Reading a nanobody interface on a DUF6948 domain-containing protein

The target, a DUF6948 domain-containing protein, has the sequence: MTIIDDLKKTINDLQEVINEKKDENNLEQYEYVIVRTYSSGVFAGYLISNENREITLKQARRIWYWAGAASLSQLAMEGTSKPEECKFPCPVDKIVLSLGSNDAEIISVTKKAKKSIEEVKEWKA

The starting binder, a nanobody, has the sequence: EVQLVESGGGVVQPGGSLRLSCVASRISISGIAMAWYRQTPGNQRDWLATISSEGDANYADSVKGRFTVSRDNAKNTVYLQMNSLRPEDTALYYCRDLRYHYWGQGTLVTVSS

Backbone model:
């Protein structure tokens, strides 16, 4: 039975990996946020984890420059009134923001603002 | 220490209804998205529903139309209203905060005749 038991364990381990990967790709379960870091910039994306001084985002768009909102708070609550003036590069699949000893702001984004941010066209140099 | 405590589980007949509660302590859920999951023996936790800080809800296809998530920030509580329950809904039900990702310890729901 040792060989069969080893095989069952391997199957269970593989299934857990498949399920974890599937869960990470189901973005509906996660909160969409804006993160402002001390030194790594500002991002909008799905908050996958916030632990061990690291913030992991998926489908993250860097907010290089925004217009049409007085602040990140207004951007998070209302979106942008000037999407054509914003400079949001293409989303990255995943980014890990290492905070070290520094702080970050994690700002909840409304459904209205999320739609506005996602509709900003990709900024290319 | 942050705690999320689920309650309201129990035994119910097929077609029945239950309302689960998740009370948070040492963390305010105001401004934080919250979610419900369930787990059957030998399986991973399955996502069921998420409710944003603004009260907008998303549901897994398996429970759409039967389950409703809601929140009462004044009571620091999230609810899961479960209707038209089926034997396959038998599971341990967990709540989770989606800002710091704490888990509750779960409440058991058993659907059987």

Residues are numbered sequentially along each chain, without an antibody numbering scheme. The site on the target includes a stretch from Glu28 to Glu31, a strand from Leu47 to Asn50, and a segment from Ile106 to Lys114. The nanobody meets it with all three CDR loops and with framework residues such as Tyr37 and Trp47.

Every structure and outcome here is computed, and none has been tested by experiment. Each mutant is made from the working design, initially the starting binder, and compared with it. Changes are kept only where stated.

The first mutant changes glutamate 54 to aspartate, aspartate 56 to glycine and histidine 101 to tryptophan. The original residues rest on target Thr110, Lys111 and Ile48 with Ser49, respectively, and His101 hydrogen-bonds to the Ile48 backbone. Is this a gain or a loss for predicted binding? Seemingly neither. Asp54 and binder Ala57 gain hydrogen bonds to target Lys111, and Trp101 lies on target Leu47 and Ser49. However, position 101 loses its hydrogen bond and binder Arg99 loses two, so the effects may cancel.

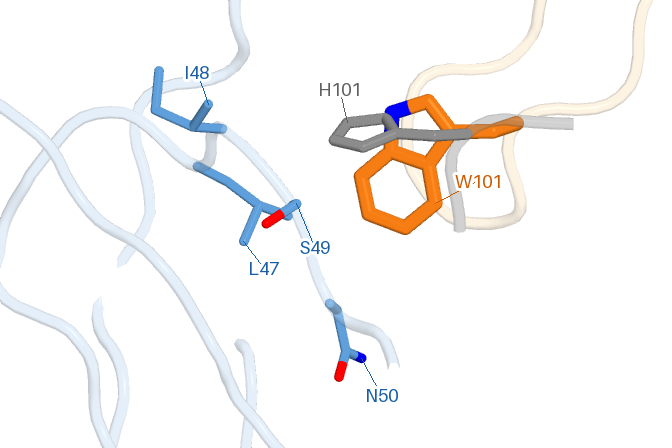
Histidine 101 to tryptophan near target Leu47 to Asn50, with the old side chain gray, the new one orange and target residues blue. Here and below, any dashes link polar atoms that lie close in one sampled model; some don't hold up in repeat predictions, and the text doesn't count them.

In CDR2, Asn58 only grazes target Glu28. Does changing asparagine 58 to tryptophan make a weaker predicted binder? Not weaker, just about equivalent. The ring packs on target Glu28 and Glu31 and hydrogen-bonds to the Glu28 backbone, but the binder shifts and loses contacts with target Ser108, Thr110 and Lys111. One patch apparently gains at another's expense.

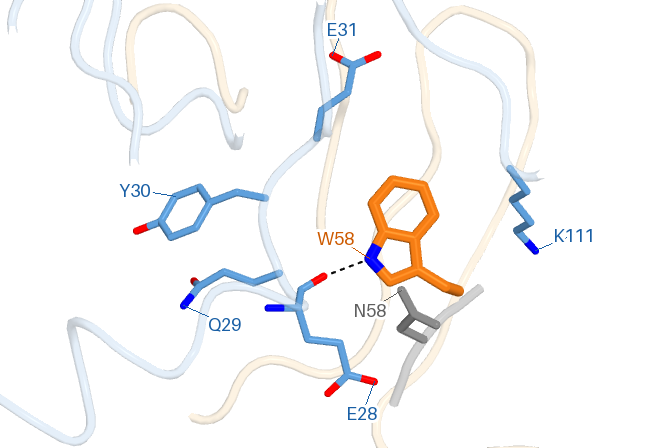
Asparagine 58 to tryptophan, with target Glu28 to Glu31 and Lys111.

Next come serine 53 to asparagine, asparagine 58 to aspartate and arginine 99 to tyrosine. The first two positions hardly meet the target. Arg99, in CDR3, forms a salt bridge with target Glu31, packs on Ile106 and hydrogen-bonds to Asn50, Ile106 and Ser108. Do these changes disrupt the modelled association? Yes, severely, and no reliable placement of the binder emerges. Losing arginine's charge and hydrogen bonds is a plausible cause, though the other changes could contribute.

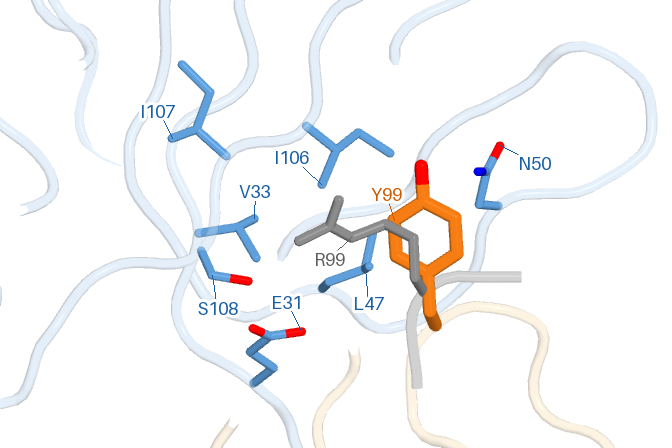
Arginine 99 to tyrosine, with target Glu31, Asn50, Ile106 and Ser108.

Consider serine 53 to proline with leucine 98 to arginine. Ser53 brushes target Ser108, while Leu98 sits loosely against target Gln29 to Glu31 and Leu47. Does predicted binding go up, down or stay flat? Far down, with no dependable binding arrangement to inspect. Proline could distort CDR2, or the long, charged arginine could fit poorly, and this mutant cannot separate the two.

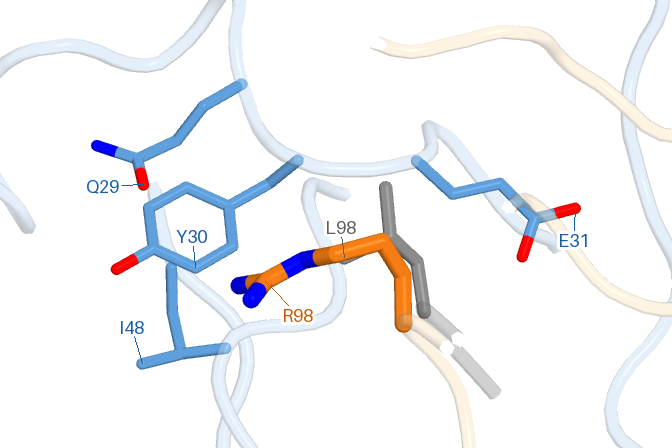
Leucine 98 to arginine, with target Gln29 to Glu31 and Ile48.

Ser53 makes only that glancing contact with target Ser108. What happens to predicted affinity on changing serine 53 to phenylalanine alone? It rises greatly. The ring covers target Ser108, Val109 and Thr110, and neighboring Glu54 gains a hydrogen bond to the target's Lys111 backbone. A broad, flat side chain probably buries surface that serine leaves open. This mutant becomes the working design.

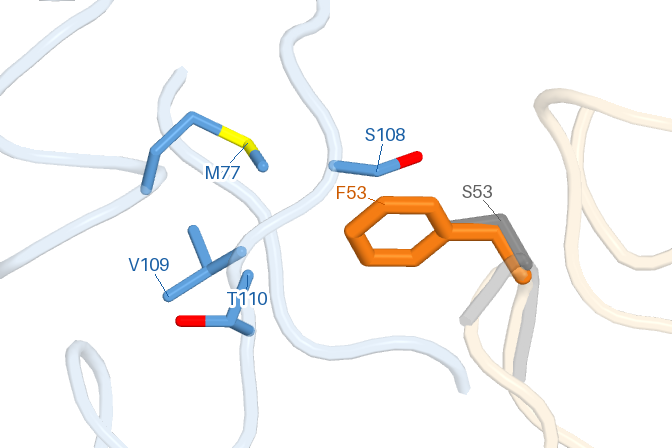
Serine 53 to phenylalanine, with target Met77 and Ser108 to Thr110.

Leu98 now rests on target Tyr30. Would you call leucine 98 to proline a gain or a loss for predicted binding? Seemingly a loss. Proline merely skims target Leu47, and binder His101 leaves target Ile48 and Ser49 for Glu51. Proline restricts the backbone, so it may reshape CDR3 as well as removing leucine's packing.

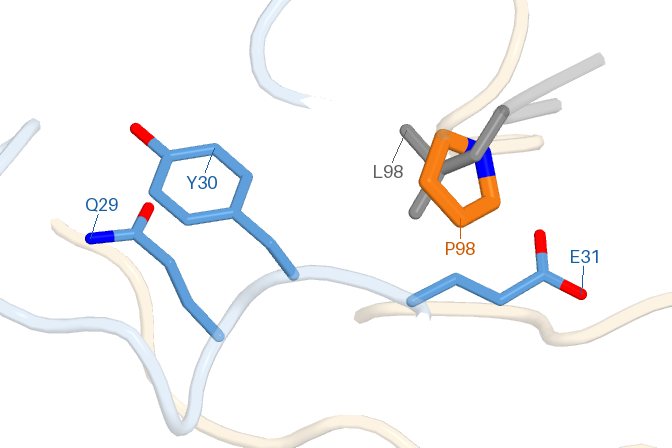
Leucine 98 to proline, with target Gln29 to Glu31.

Take glutamate 54 to leucine, leucine 98 to phenylalanine and tyrosine 100 to phenylalanine. Glu54 touches target Thr110 and hydrogen-bonds to the Lys111 backbone, Leu98 meets target Tyr30, and Tyr100 grazes target Asn50. Is the binder predicted to be weaker? Yes, much weaker. It shifts, placing Leu54 on target Ser108 and Phe98 on target Gln29, with Phe100 making no lasting contact. Binder Gly31 loses its hydrogen bond to target Ser108, and Phe53 slips off target Val109. The added hydrophobic contacts apparently do not make up for this.

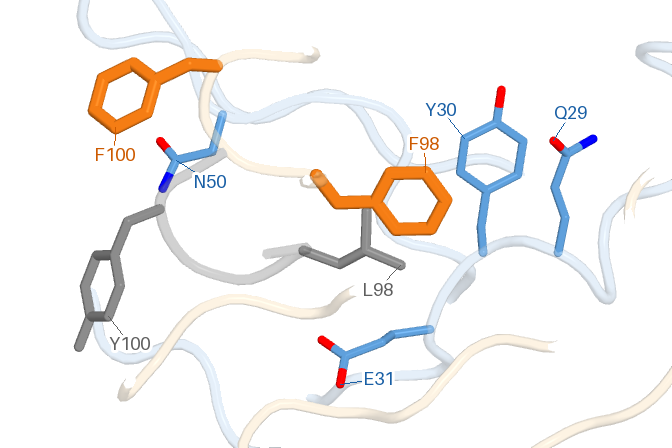
Leucine 98 and tyrosine 100 each to phenylalanine, with target Gln29 to Glu31 and Asn50.

Now combine glutamate 54 to leucine, tyrosine 59 to valine and arginine 99 to tyrosine. Glu54 and Arg99 hold the contacts already described, and Tyr59 barely reaches target Glu28. Is the modelled association disrupted? Yes, badly. Tyr99 only brushes target Asn50 and Ile106, Val59 has no stable partner, and Leu54 again moves to target Ser108. The binder shifts much as in the previous mutant, which casts suspicion on the shared Leu54, although the missing salt bridge probably matters too.

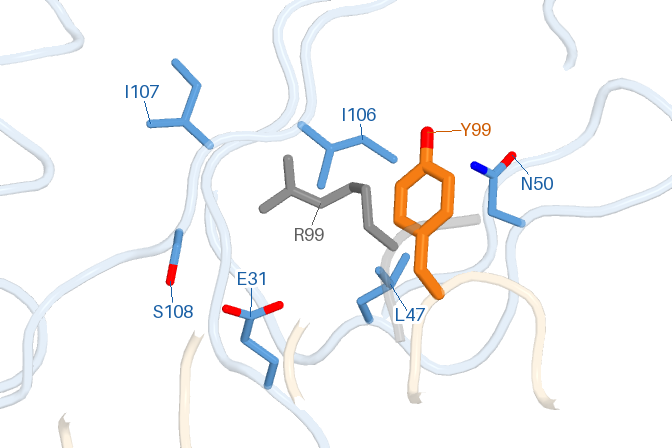
Arginine 99 to tyrosine, with target Glu31, Asn50, Ile106 and Ser108.

Phe53 spans target Ser108 to Thr110. With phenylalanine 53 to leucine, is predicted binding up, down or flat? Sharply down. Leucine reaches only Ser108, and binder Gly31 and Glu54 lose their hydrogen bonds to the target. Hydrophobicity alone seems insufficient here, and the ring's shape and reach probably help seat its neighbors.

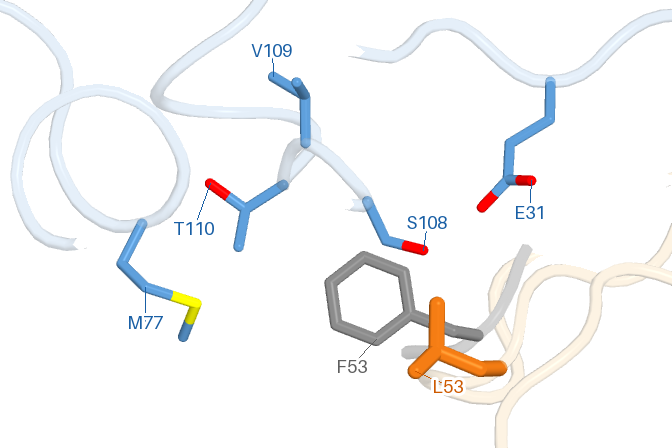
Phenylalanine 53 to leucine, with target Met77 and Ser108 to Thr110.

Another mutant pairs isoleucine 32 to arginine with phenylalanine 53 to serine. Ile32, in CDR1, just skims target Glu31, while Phe53 covers target Ser108 to Thr110. What happens to predicted affinity? It falls. Ser53 scarcely touches Ser108, and Arg32 lies near target Glu31 and Ser108 without forming a salt bridge. The loss fits removal of the ring, though arginine's own effect is unresolved.

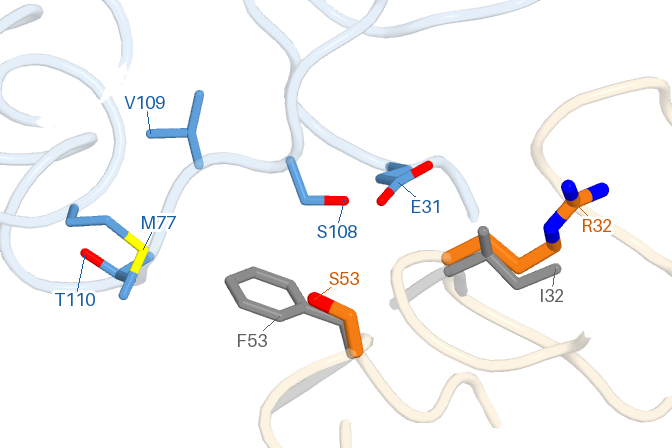
Phenylalanine 53 to serine and isoleucine 32 to arginine, with target Glu31 and Ser108 to Thr110.

Try leucine 98 to phenylalanine with arginine 99 to asparagine, replacing the residues that contact target Tyr30 and the group around target Glu31 and Ile106. Is that a predicted gain or loss? Seemingly a large loss, and the binder finds no convincing position. Asparagine is too short and uncharged to reproduce arginine's links, but Phe98 may share the blame.

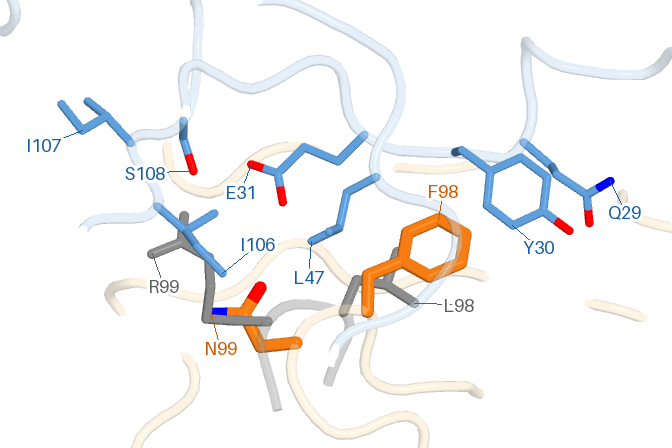
Arginine 99 to asparagine and leucine 98 to phenylalanine, with target Tyr30, Glu31, Ile106 and Ser108.

Does leucine 98 to phenylalanine by itself, at the contact with target Tyr30, weaken predicted binding? Yes, greatly. Phe98 still packs on Tyr30, but binder His101 loses both its packing and its hydrogen bond at target Ile48. The ring may displace the rest of CDR3, though these contacts only partly explain so large a drop. This change could account for much of the loss in both earlier mutants that carry it.

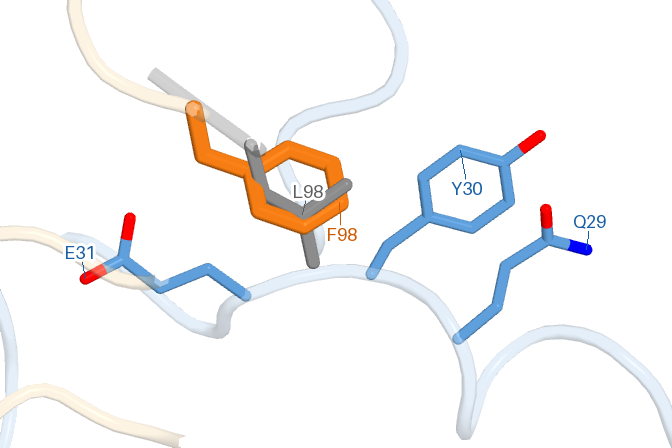
Leucine 98 to phenylalanine, with target Gln29 to Glu31.

Next are alanine 33 to glycine and histidine 101 to glutamine. Ala33 leans on target Glu31, and His101 lies along target Ile48 and Ser49, bonding to the Ile48 backbone. Do they disrupt the modelled association? No, they promote it. The Gly33 backbone hydrogen-bonds to target Glu31, which binder Leu98 now also touches. Gln101 keeps the Ile48 bond and adds one to target Asn50. Removing a methyl group may let Glu31 approach, while flexible glutamine suits the strand's polar groups, but neither change can be credited alone. Both enter the working design.

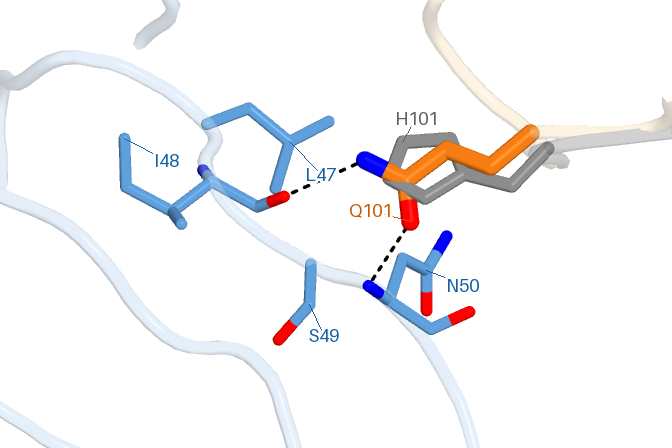
Histidine 101 to glutamine, with target Leu47 to Asn50.

Consider threonine 50 to lysine, serine 52 to phenylalanine and glutamine 101 to methionine. Thr50 packs on target Gln29 and bonds to its backbone, Ser52 has no consistent partner, and Gln101 bonds to target Ile48 and Asn50. Is predicted binding up, down or flat? Up. Lys50 hydrogen-bonds to the backbone of target Glu28 and Tyr30, and Phe52 packs on target Thr110, Lys111 and Lys114. Met101 trades hydrogen bonds for packing on target Leu47 and Ile48, while binder Ala57 and Asn58 gain hydrogen bonds. Lysine's amine suits backbone carbonyls, and a ring can lie along the target lysines' carbon chains, though the individual contributions are unknown. All three changes join the working design.

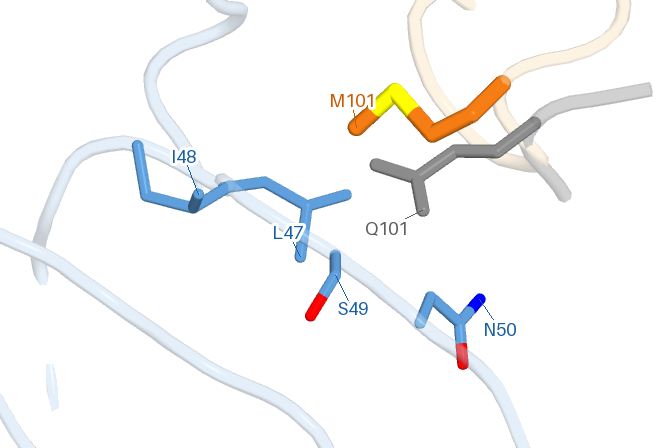
Glutamine 101 to methionine, with target Leu47 to Asn50.

Arg99 still links target Glu31, Asn50, Ile106 and Ser108. What happens to predicted affinity with arginine 99 to isoleucine? It falls. Ile99 packs on Glu31 and Ile106 and keeps the backbone bond to Asn50, but the salt bridge and side-chain hydrogen bonds vanish. Binder Phe52 also loses much of its packing, and a new salt bridge from binder Asp56 to target Lys111 does not compensate. Isoleucine seems to replace only arginine's nonpolar part.

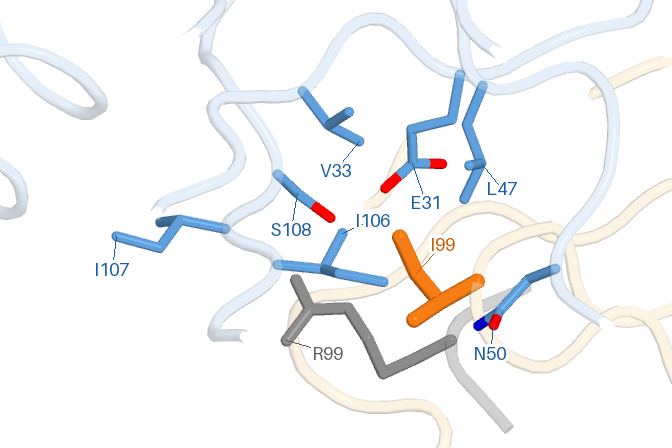
Arginine 99 to isoleucine, with target Glu31, Asn50, Ile106 and Ser108.

Is arginine 99 to glycine, amid the same partners, a predicted gain or loss? Seemingly a large loss. Gly99 hardly touches target Glu31, Leu47 or Ile106, and binder Tyr37 stops packing on target Gln29. Comparison with isoleucine suggests that arginine both fills space and supplies polar links, whereas glycine does neither.

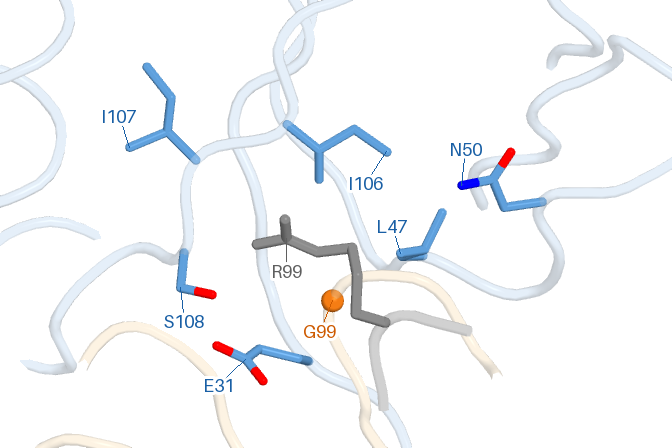
Arginine 99 to glycine, with target Glu31, Asn50, Ile106 and Ser108.

Binder Gly31 hydrogen-bonds through its backbone to target Ser108. Does glycine 31 to aspartate make a weaker predicted binder? No, an equivalent one. The bond survives, probably because it needs no particular side chain, and the aspartate finds no partner of its own.

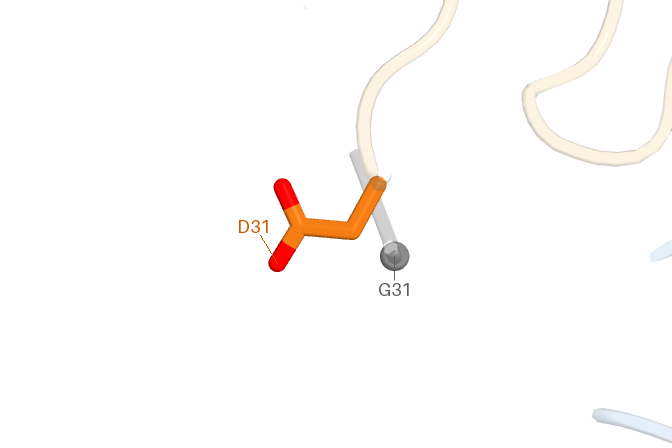
Glycine 31 to aspartate, with no target residue close enough to be drawn.

Now take glycine 31 to leucine with lysine 50 to tyrosine. Gly31 bonds to target Ser108, and Lys50 to the backbone of target Glu28 and Tyr30. Is the modelled association disrupted? Yes, strongly. Leu31 keeps its backbone bond, but Tyr50 packs on target Tyr30 and Glu31 without either of lysine's hydrogen bonds, and binder Tyr37 loses its packing on target Gln29. Position 50 is the likelier cause, although neither change is tried alone.

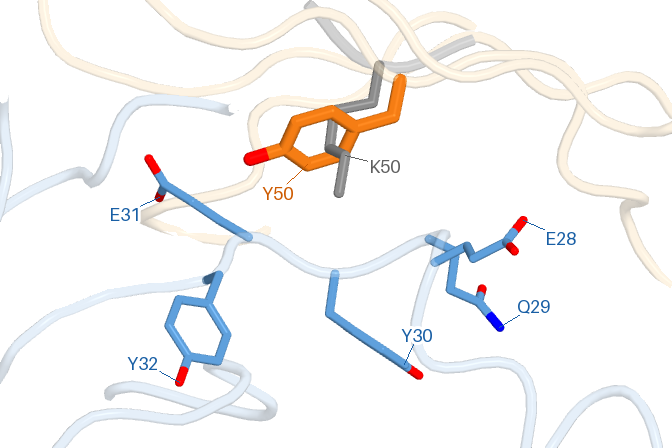
Lysine 50 to tyrosine, with target Glu28 to Tyr32.

The best design overall carries Gly33, Lys50, Phe52, Phe53 and Met101. It is predicted to bind far better than the starting binder, with a confidently modelled interface, and its sequence is: EVQLVESGGGVVQPGGSLRLSCVASRISISGIGMAWYRQTPGNQRDWLAKIFFEGDANYADSVKGRFTVSRDNAKNTVYLQMNSLRPEDTALYYCRDLRYMYWGQGTLVTVSS

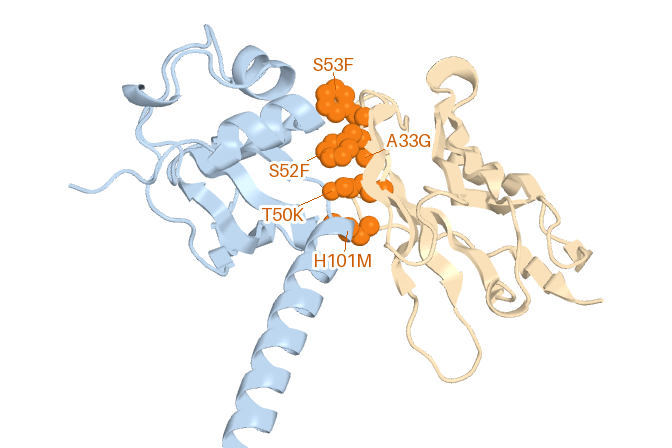
The final complex, with the target pale blue, the binder pale orange and side chains that differ from the start as orange spheres.

The predictions favor an interface built around two binder residues. Position 53 wants phenylalanine's flat ring over target Ser108 to Thr110, reaching Met77 in the final model. Position 99 wants arginine, which pairs with target Glu31 while holding Ile106 and Ser108. Beside it, leucine fares best among the residues tried at 98.

With less certainty, because they arrive in combinations, the predictions favor glycine at 33 next to target Glu31, lysine at 50 for the backbone of target Glu28 and Tyr30, and phenylalanine at 52 against target Lys111 and Lys114. Position 101 accepts a flexible glutamine or methionine along the target's Ile48 strand, and position 31 contributes through its backbone.

The predictions argue against replacing Phe53 or Arg99, putting proline or phenylalanine at 98, and probably swapping polar residues for leucine at 54 or tyrosine at 50. On this target, added bulk appears useful where it covers open surface while leaving the surrounding hydrogen bonds in place.